# Tuning a minibinder against an acyl-CoA dehydrogenase family protein

Our target was an acyl-CoA dehydrogenase family protein from Sphingomonadaceae.

Target sequence: FTAVQLGGIEGLLTEIRKAMRPAAREDPVQRARFADAVASARTAYLWVRECALRAASQDPDSPAFAQMTRGIVERGGLDMIEAAARITGTYSALDGTRIDKISRDLSLYLRQAGPDYARDCAAQAWLERDPWGPADRLW

Starting binder: SQEKLEKVALEVADLIIDMSKNIDWSNYKSFKKEAKKRVAKLEAKYIDDDGDNEDIKKIVEFLLKVFL

This is the structural model for those sequences.
Amino acid sequence: FTAVQLGGIEGLLTEIRKAMRPAAREDPVQRARFADAVASARTAYLWVRECALRAASQDPDSPAFAQMTRGIVERGGLDMIEAAARITGTYSALDGTRIDKISRDLSLYLRQAGPDYARDCAAQAWLERDPWGPADRLW
Amino acid sequence: SQEKLEKVALEVADLIIDMSKNIDWSNYKSFKKEAKKRVAKLEAKYIDDDGDNEDIKKIVEFLLKVFL
Repeated sequence: FTAVQLGGIEGLLTEIRKAMRPAAREDPVQRARFADAVASARTAYLWVRECALRAASQDPDSPAFAQMTRGIVERGGLDMIEAAARITGTYSALDGTRIDKISRDLSLYLRQAGPDYARDCAAQAWLERDPWGPADRLW
Repeated sequence: SQEKLEKVALEVADLIIDMSKNIDWSNYKSFKKEAKKRVAKLEAKYIDDDGDNEDIKKIVEFLLKVFL
């Protein structure tokens, strides 16, 4: 489900950008919300890309990193649904809009695959393993 | 080679993510099936006589479990 969650995040961000009228694009508060939405989408994408690279390098932390990636993408999905509501208001909930359709599908994907369990698995690995790195670094 | 393994991993991720855009909930099962089919074709392009085939297969299997 991680891939369709990320696809939903990107699709929703695209529709938010399309729905921003000139007044919203001139409003510093709405621009800041949009920047946070972009950052959230990019953060999820960066974790997915790094997950693939760590799998290829046979990094011992790769399984825990992959589990946490599921949690990060789920957080990004929740944040993007909230961004749609805050940036486009009631438009985000109107029947027949693409924002509403994508938000509904994304919400269903977010109820799948146990993202809290995935975070717990990552935390157990990171609490039990001492190869965080010899220098106690996260990267 | 490590460069080949990274290329395979990034191509698998890019393929699945590119397919994942605008998937209706009702189409998830068919999306999953098609993604596996296309990933298998991508994997086959890298399977050769070089001896890293087992690593490629492990990476592909792992990424399918993570993303799908």

Every structure and binding outcome here was computed, with no affinity measurement behind it.

## The binder's first and third helices

Round 1 changed the binder's Gln2 to Arg, Ala9 to Asn, Lys21 to His and Asp24 to Glu. These had touched the target's Ala56, Ala52, Glu10 and Lys101, respectively. With these mutations included, the binder was predicted to track the starting design, our template, closely, so the template stayed. His21 hydrogen-bonded to target Glu10 and Glu24 kept the salt bridge to target Lys101, perhaps preserving enough polar pairing.

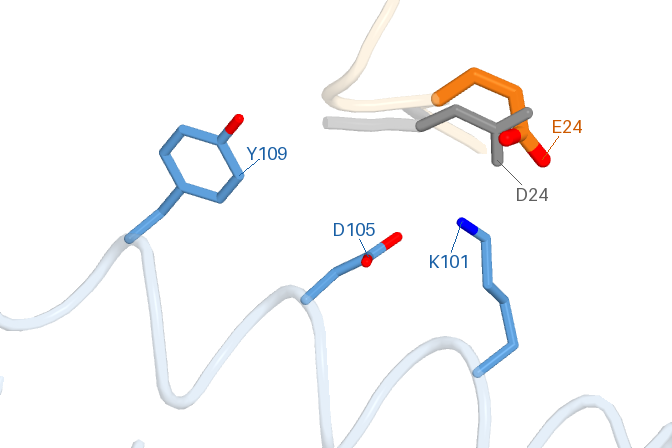
Asp24 to Glu beside target Lys101, Asp105 and Tyr109, with the old side chain gray, the new one orange and target residues blue. Only one of the repeated predictions is pictured each time, with dashes for its possible hydrogen bonds; a bond that most other predictions lack is treated as absent in the text.

Round 2 tried Ala9 to Leu, Leu10 to Tyr, Lys21 to Glu and Phe62 to Val. Leu10 had rested on target Arg49 and Leu53, and Phe62 on target Ala55, Pro63 and Ala66. This yielded a binder expected to grip far less firmly than the template. No reliable placement emerged, though Glu21 could plausibly have repelled target Glu10.

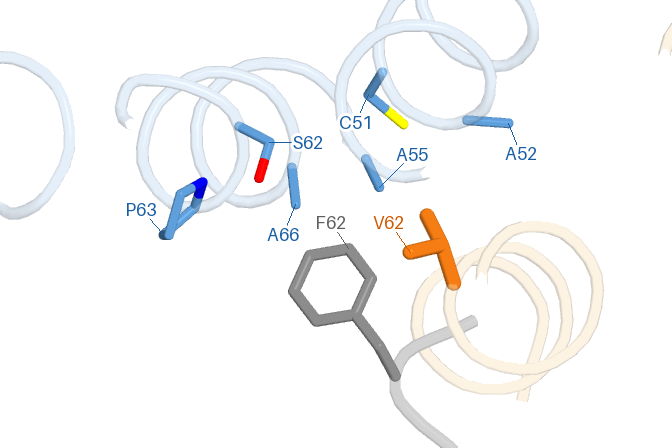
Phe62 to Val near target Ala55, Pro63 and Ala66.

Round 3 made Glu6 to Met, Asp55 to Phe, Phe62 to Tyr and Leu68 to Arg. Glu6 had lain against target Leu53 and Ala56, while Asp55 hydrogen-bonded to target Gln58 and Leu68's backbone to target Phe1. The mutations produced looser predicted binding. Tyr62 retained only target Ala55, but no single cause could be isolated.

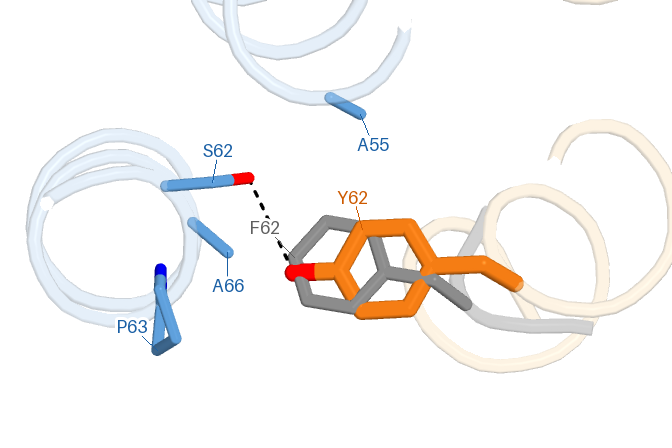
Phe62 to Tyr near target Ala55, Ser62, Pro63 and Ala66.

Round 4 paired Ile17 to Leu, at the target's Leu6, Tyr45 and Val48, with Lys21 to Arg, opposite its Glu10. The variant was modelled as neither stronger nor weaker. Leu17 kept those partners and added target Ala3, and Arg21 kept the salt bridge, as you might expect from conservative swaps.

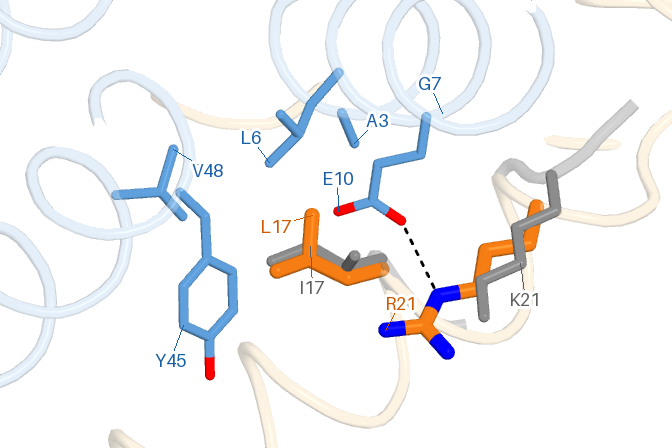
Ile17 to Leu and Lys21 to Arg near target Leu6, Glu10, Tyr45 and Val48.

Round 5 took Asp55 to Lys, beside target Gln58, and Val66 to Asn. Val66 had touched target Ala66 and bonded through its backbone to target Thr2. With both included, the binder was predicted to outbind the template, and it became the new one. Asn66 kept both contacts, and Lys55 leaned on target Gln58. New hydrogen bonds from binder Gln2 and Asp14 to target Ser57 and Tyr45 may have helped, though neither mutation could claim the credit alone.

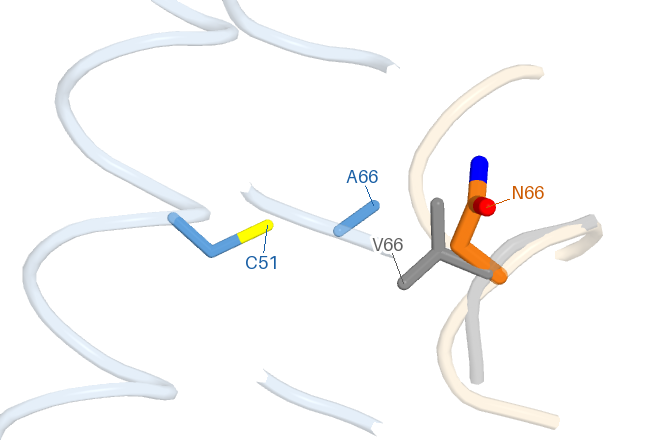
Val66 to Asn near target Cys51 and Ala66.

Round 6 changed Ala9 to Ile, facing target Ala52, and Leu68 to Ala, beside target Phe1. The resulting binder had a much weaker computed grip. Ala68 kept its backbone bond, and Ile9 also reached target Ala56, but binder Gln2, Glu6 and Phe62 lost contacts. A branched side chain may have wedged the helices apart here.

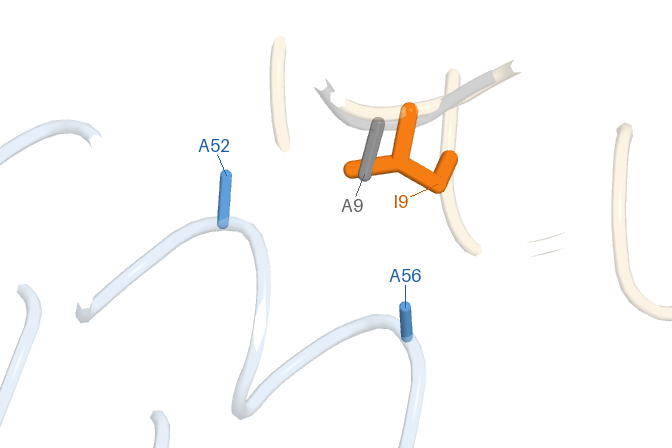
Ala9 to Ile against target Ala52 and Ala56.

Round 7 combined Ile16 to Gln, Ile59 to His, Phe62 to Tyr and Leu68 to His. Ile16 had covered target Ala3 and Val4, and Ile59 target Ala56. Together they produced far looser predicted binding. Gln16 only grazed its partners, Tyr62 again held just target Ala55, and position 68 lost its backbone bond. Added polarity probably suited these greasy surfaces poorly.

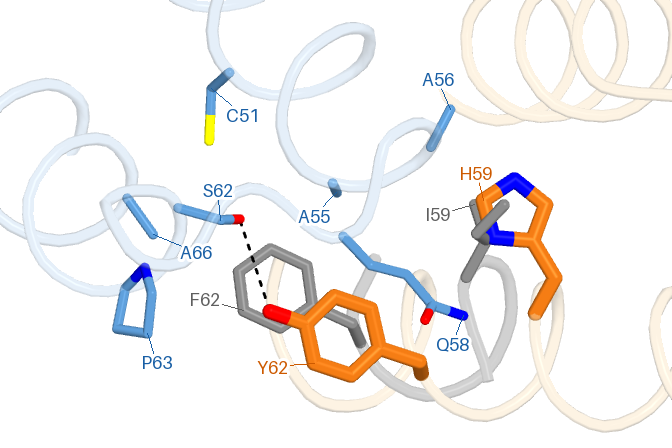
Phe62 to Tyr and Ile59 to His near target Ala55, Ala56, Pro63 and Ala66.

## The binder's loop and the flanking helices

Round 8 made Ile16 to Glu, Asp24 to Pro, Phe31 to Val and Ile59 to Phe. Asp24 had paired with target Lys101, and Phe31 had touched target Val4. This variant was the weaker binder in the prediction. Glu16 stayed in contact and Phe59 added target Ala55, but Pro24 and Val31 let go of the target, which likely cost more.

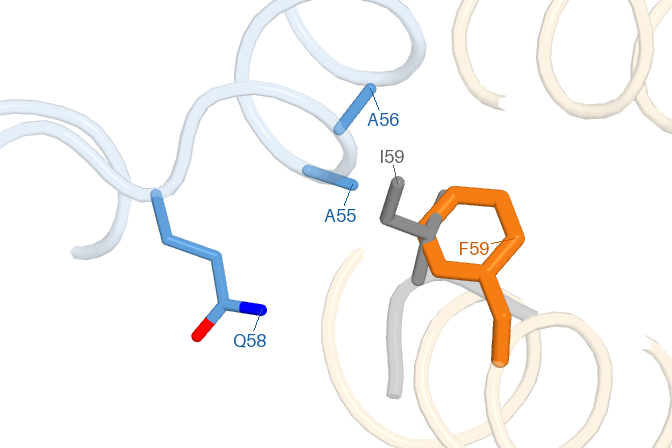
Ile59 to Phe near target Ala55, Ala56 and Gln58.

Round 9 tried Ser20 to Asn, over target Val4 and Gly7, and Trp25 to Phe, among target Val4, Asp105 and Tyr109. With these in place, the binder was expected to underperform the template. Phe25 kept its partners, while Asn20 shifted from target Gly7 to Ala3 and binder Asn22 lost its bond to target Arg98. Asparagine may have been too large for that spot.

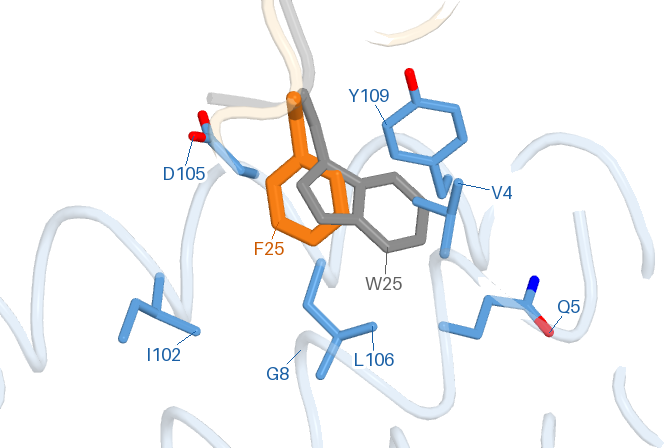
Trp25 to Phe among target Val4, Asp105, Leu106 and Tyr109.

Round 10 took Leu5 to Phe, where leucine had only brushed target Ala56 and Gln58, and Phe62 to Met, on the patch around target Pro63. This yielded a binder predicted to grip just as firmly, and the template stayed. Met62 touched only target Ala55, just as tyrosine had, so that shrunken footprint could not by itself explain the earlier losses.

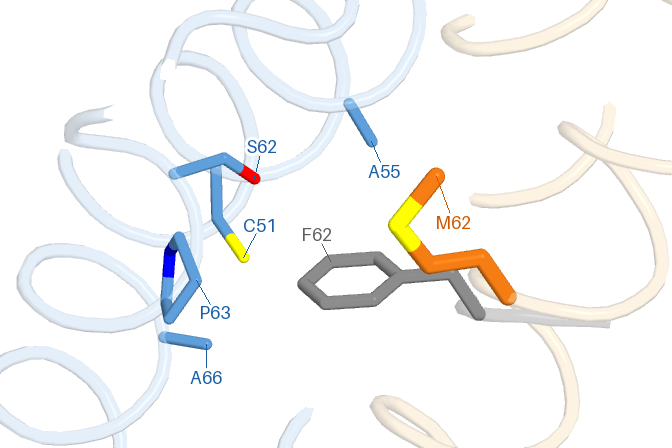
Phe62 to Met near target Ala55, Ser62, Pro63 and Ala66.

Round 11 made Glu6 to Asp, Ile16 to Leu, Lys21 to Arg and Asp50 to Ser. Glu6 had touched target Leu53 and Ala56, Ile16 target Ala3 and Val4, and Lys21 target Glu10; Asp50 had no lasting partner. The mutations produced tighter predicted binding, and all four entered the template. Arg21 added target Gly7, while Asp6 and Leu16 each shed a partner and Ser50 stayed clear. Since arginine had brought no gain in round 4, the contacts left this unexplained.

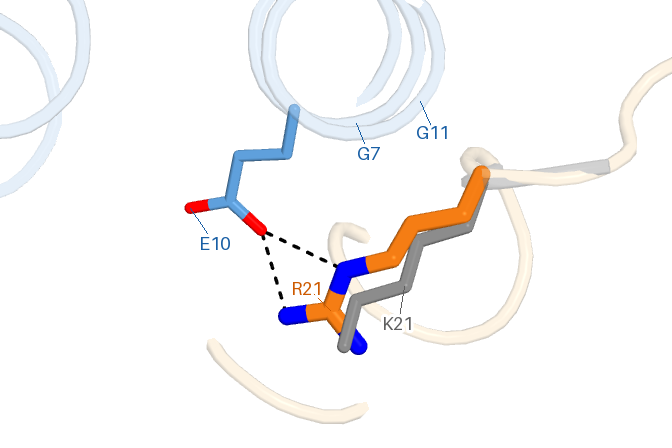
Lys21 to Arg near target Gly7, Glu10 and Gly11.

Round 12 changed Leu5 to Phe, Ile17 to Tyr, Tyr28 to Trp and Leu63 to Arg. Ile17 had met target Ala3, Leu6 and Tyr45, Tyr28 target Phe1 and Val4, and Leu63 target Ala52. The variant was modelled as much the weaker binder. Its position was too uncertain to read, but bulk or charge at these nonpolar sites seemed a likely problem.

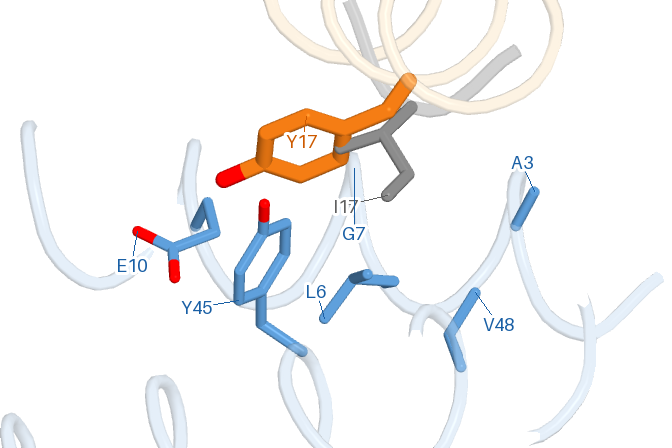
Ile17 to Tyr near target Ala3, Leu6, Tyr45 and Val48.

## Around the target's first helix

Round 13 tried Leu16 to Ile, on target Ala3, and Ser20 to Ala, over target Val4 and Gly7. With both included, the binder was expected to track the template closely. Ile16 regained target Val4, and Ala20 kept serine's contacts, suggesting that the hydroxyl was dispensable.

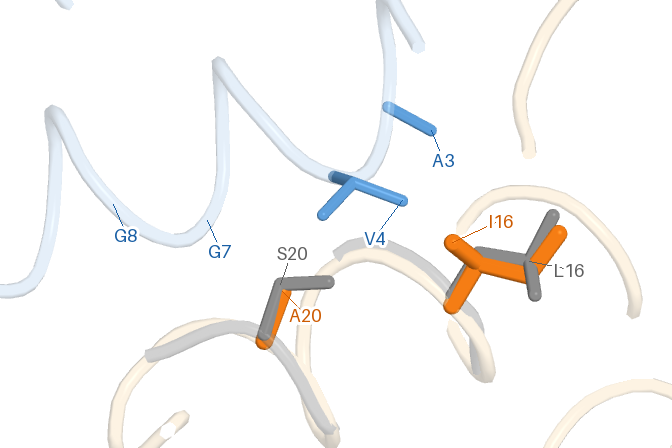
Ser20 to Ala and Leu16 to Ile near target Ala3, Val4 and Gly7.

Round 14 made Gln2 to Thr, Asp24 to Tyr, Asn66 to Val and Leu68 to Trp. The originals had made polar contacts with target Ala56, Lys101, Thr2 and Phe1, respectively. This gave a far weaker predicted grip. Tyr24 found target Arg98 and Tyr109 and Trp68 kept its backbone bond, but the other three original links broke, probably outweighing those gains.

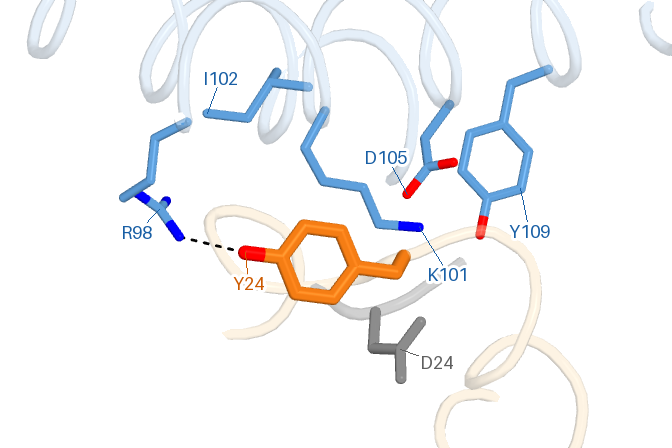
Asp24 to Tyr near target Arg98, Lys101, Asp105 and Tyr109.

Round 15 paired Ser20 to Ala, at target Val4 and Gly7, with Asn27 to Lys, which had no stable partner. These produced equivalent computed binding. Lys27 stayed clear and Ala20 still touched target Val4, so a small residue again seemed sufficient.

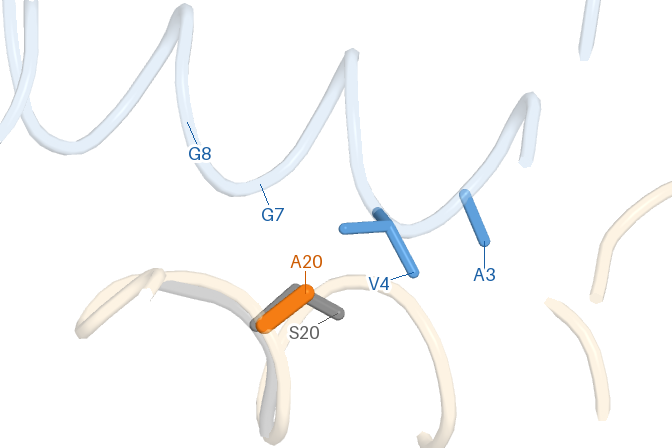
Ser20 to Ala near target Val4 and Gly7.

Round 16 took the same Ser20 to Glu, along with Asn22 to Gln, where asparagine had hydrogen-bonded to target Arg98. The variant was predicted to be the weaker binder. Glu20 lost target Val4, and Gln22 detached. The Arg98 bond had also vanished in round 13 without a net cost, which pointed toward crowding by glutamate.

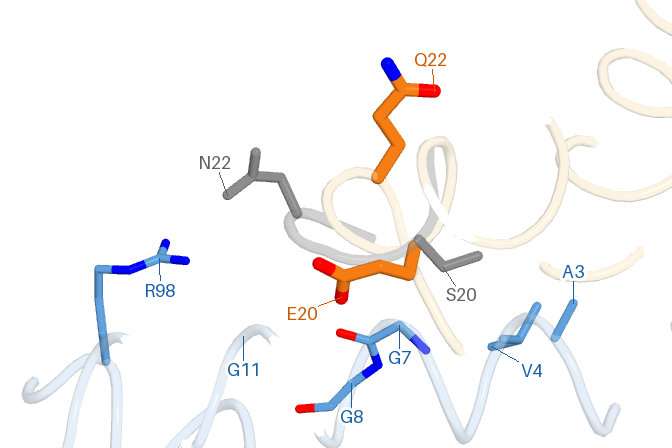
Ser20 to Glu and Asn22 to Gln near target Val4, Gly7 and Arg98.

## Along the binder's first helix

Round 17 changed Leu5 to Tyr, at the edge of target Ala56, and Asp6 to Ala, on target Leu53. With these included, the binder was modelled as keeping pace with the template. Tyr5 settled onto target Ala56 while Ala6 made only glancing contact, perhaps an even trade.

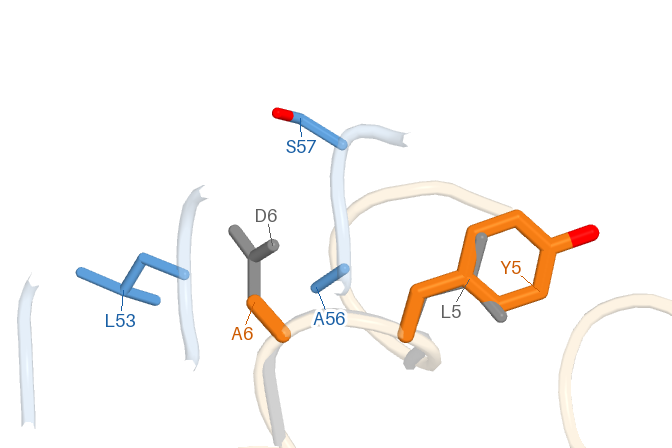
Asp6 to Ala and Leu5 to Tyr near target Leu53, Ala56 and Ser57.

Round 18 tried Leu10 to Tyr, against target Arg49 and Leu53, and Arg21 to Tyr, opposite target Glu10. This yielded a binder expected to grip less firmly. Tyr10 added target Ala52, and Tyr21 spread over target Glu10, Gly11 and Thr14, but the extra packing apparently did not replace the lost charge pair.

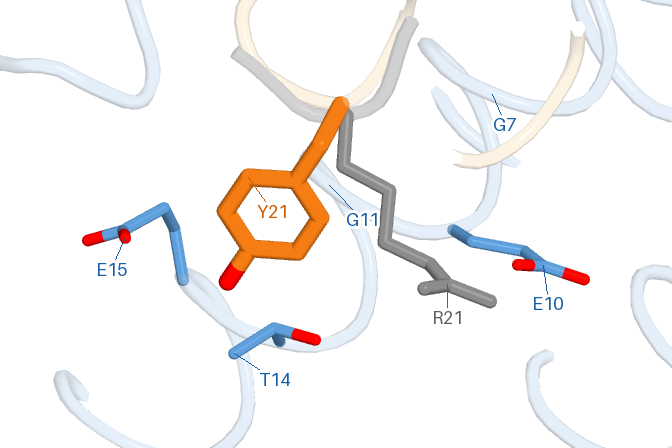
Arg21 to Tyr near target Glu10, Gly11 and Thr14.

Round 19 made Ala9 to Tyr, Asp24 to Glu, Leu63 to Trp and Leu68 to Tyr. Ala9 and Leu63 had shared target Ala52, while Asp24 met target Lys101 and Leu68 target Phe1. The mutations produced far looser predicted binding. No dependable complex emerged; two large rings may have overfilled the space around target Ala52.

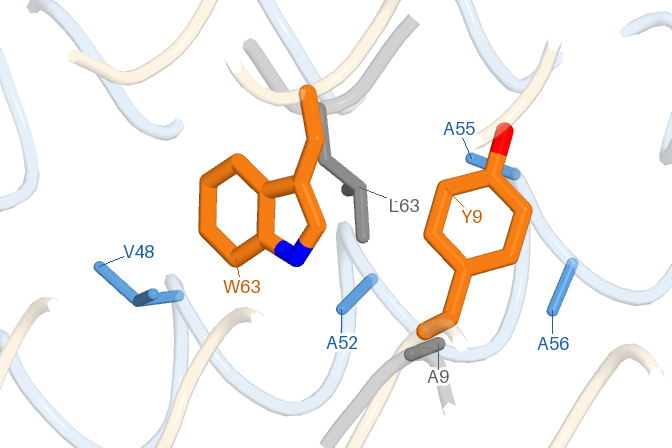
Ala9 to Tyr and Leu63 to Trp near target Ala52, Ala55 and Ala56.

## What the target asked for

The best design came from round 11, carrying Asp6, Leu16, Arg21, Ser50, Lys55 and Asn66. It was predicted to bind better than the start, with a confidently modelled interface.

Final binder: SQEKLDKVALEVADLLIDMSRNIDWSNYKSFKKEAKKRVAKLEAKYIDDSGDNEKIKKIVEFLLKNFL

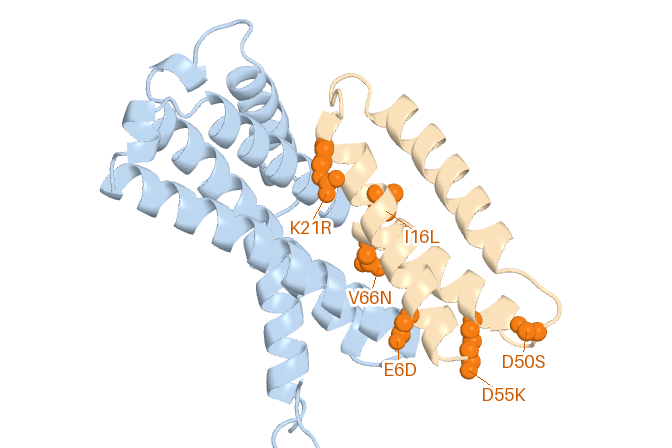
The final complex, with the target pale blue, the binder pale orange and side chains that differ from the start as orange spheres.

Because mutations always came in groups, each lesson was an inference. The predictions favored compact residues at binder positions 9 and 20, facing the target's Ala52 and Val4. They favored nonpolar side chains at binder positions 10, 16, 17, 59 and 63, Phe or Met at 62, and keeping the rings of Trp25, Tyr28 and Phe31 around target Val4.

On the polar side, they favored Arg or Lys at binder position 21 for target Glu10, with His tolerated, and an acid at 24 for target Lys101. They also favored keeping Lys55 with Asn66, and the binder's tail of Asn66, Phe67 and Leu68, whose backbone bonded to the start of the target chain.

The changes to avoid, by these predictions, were large hydrophobes at binder position 9, anything bigger than serine at 20, tyrosine at 10 or 62, and replacing Leu63 or Leu68.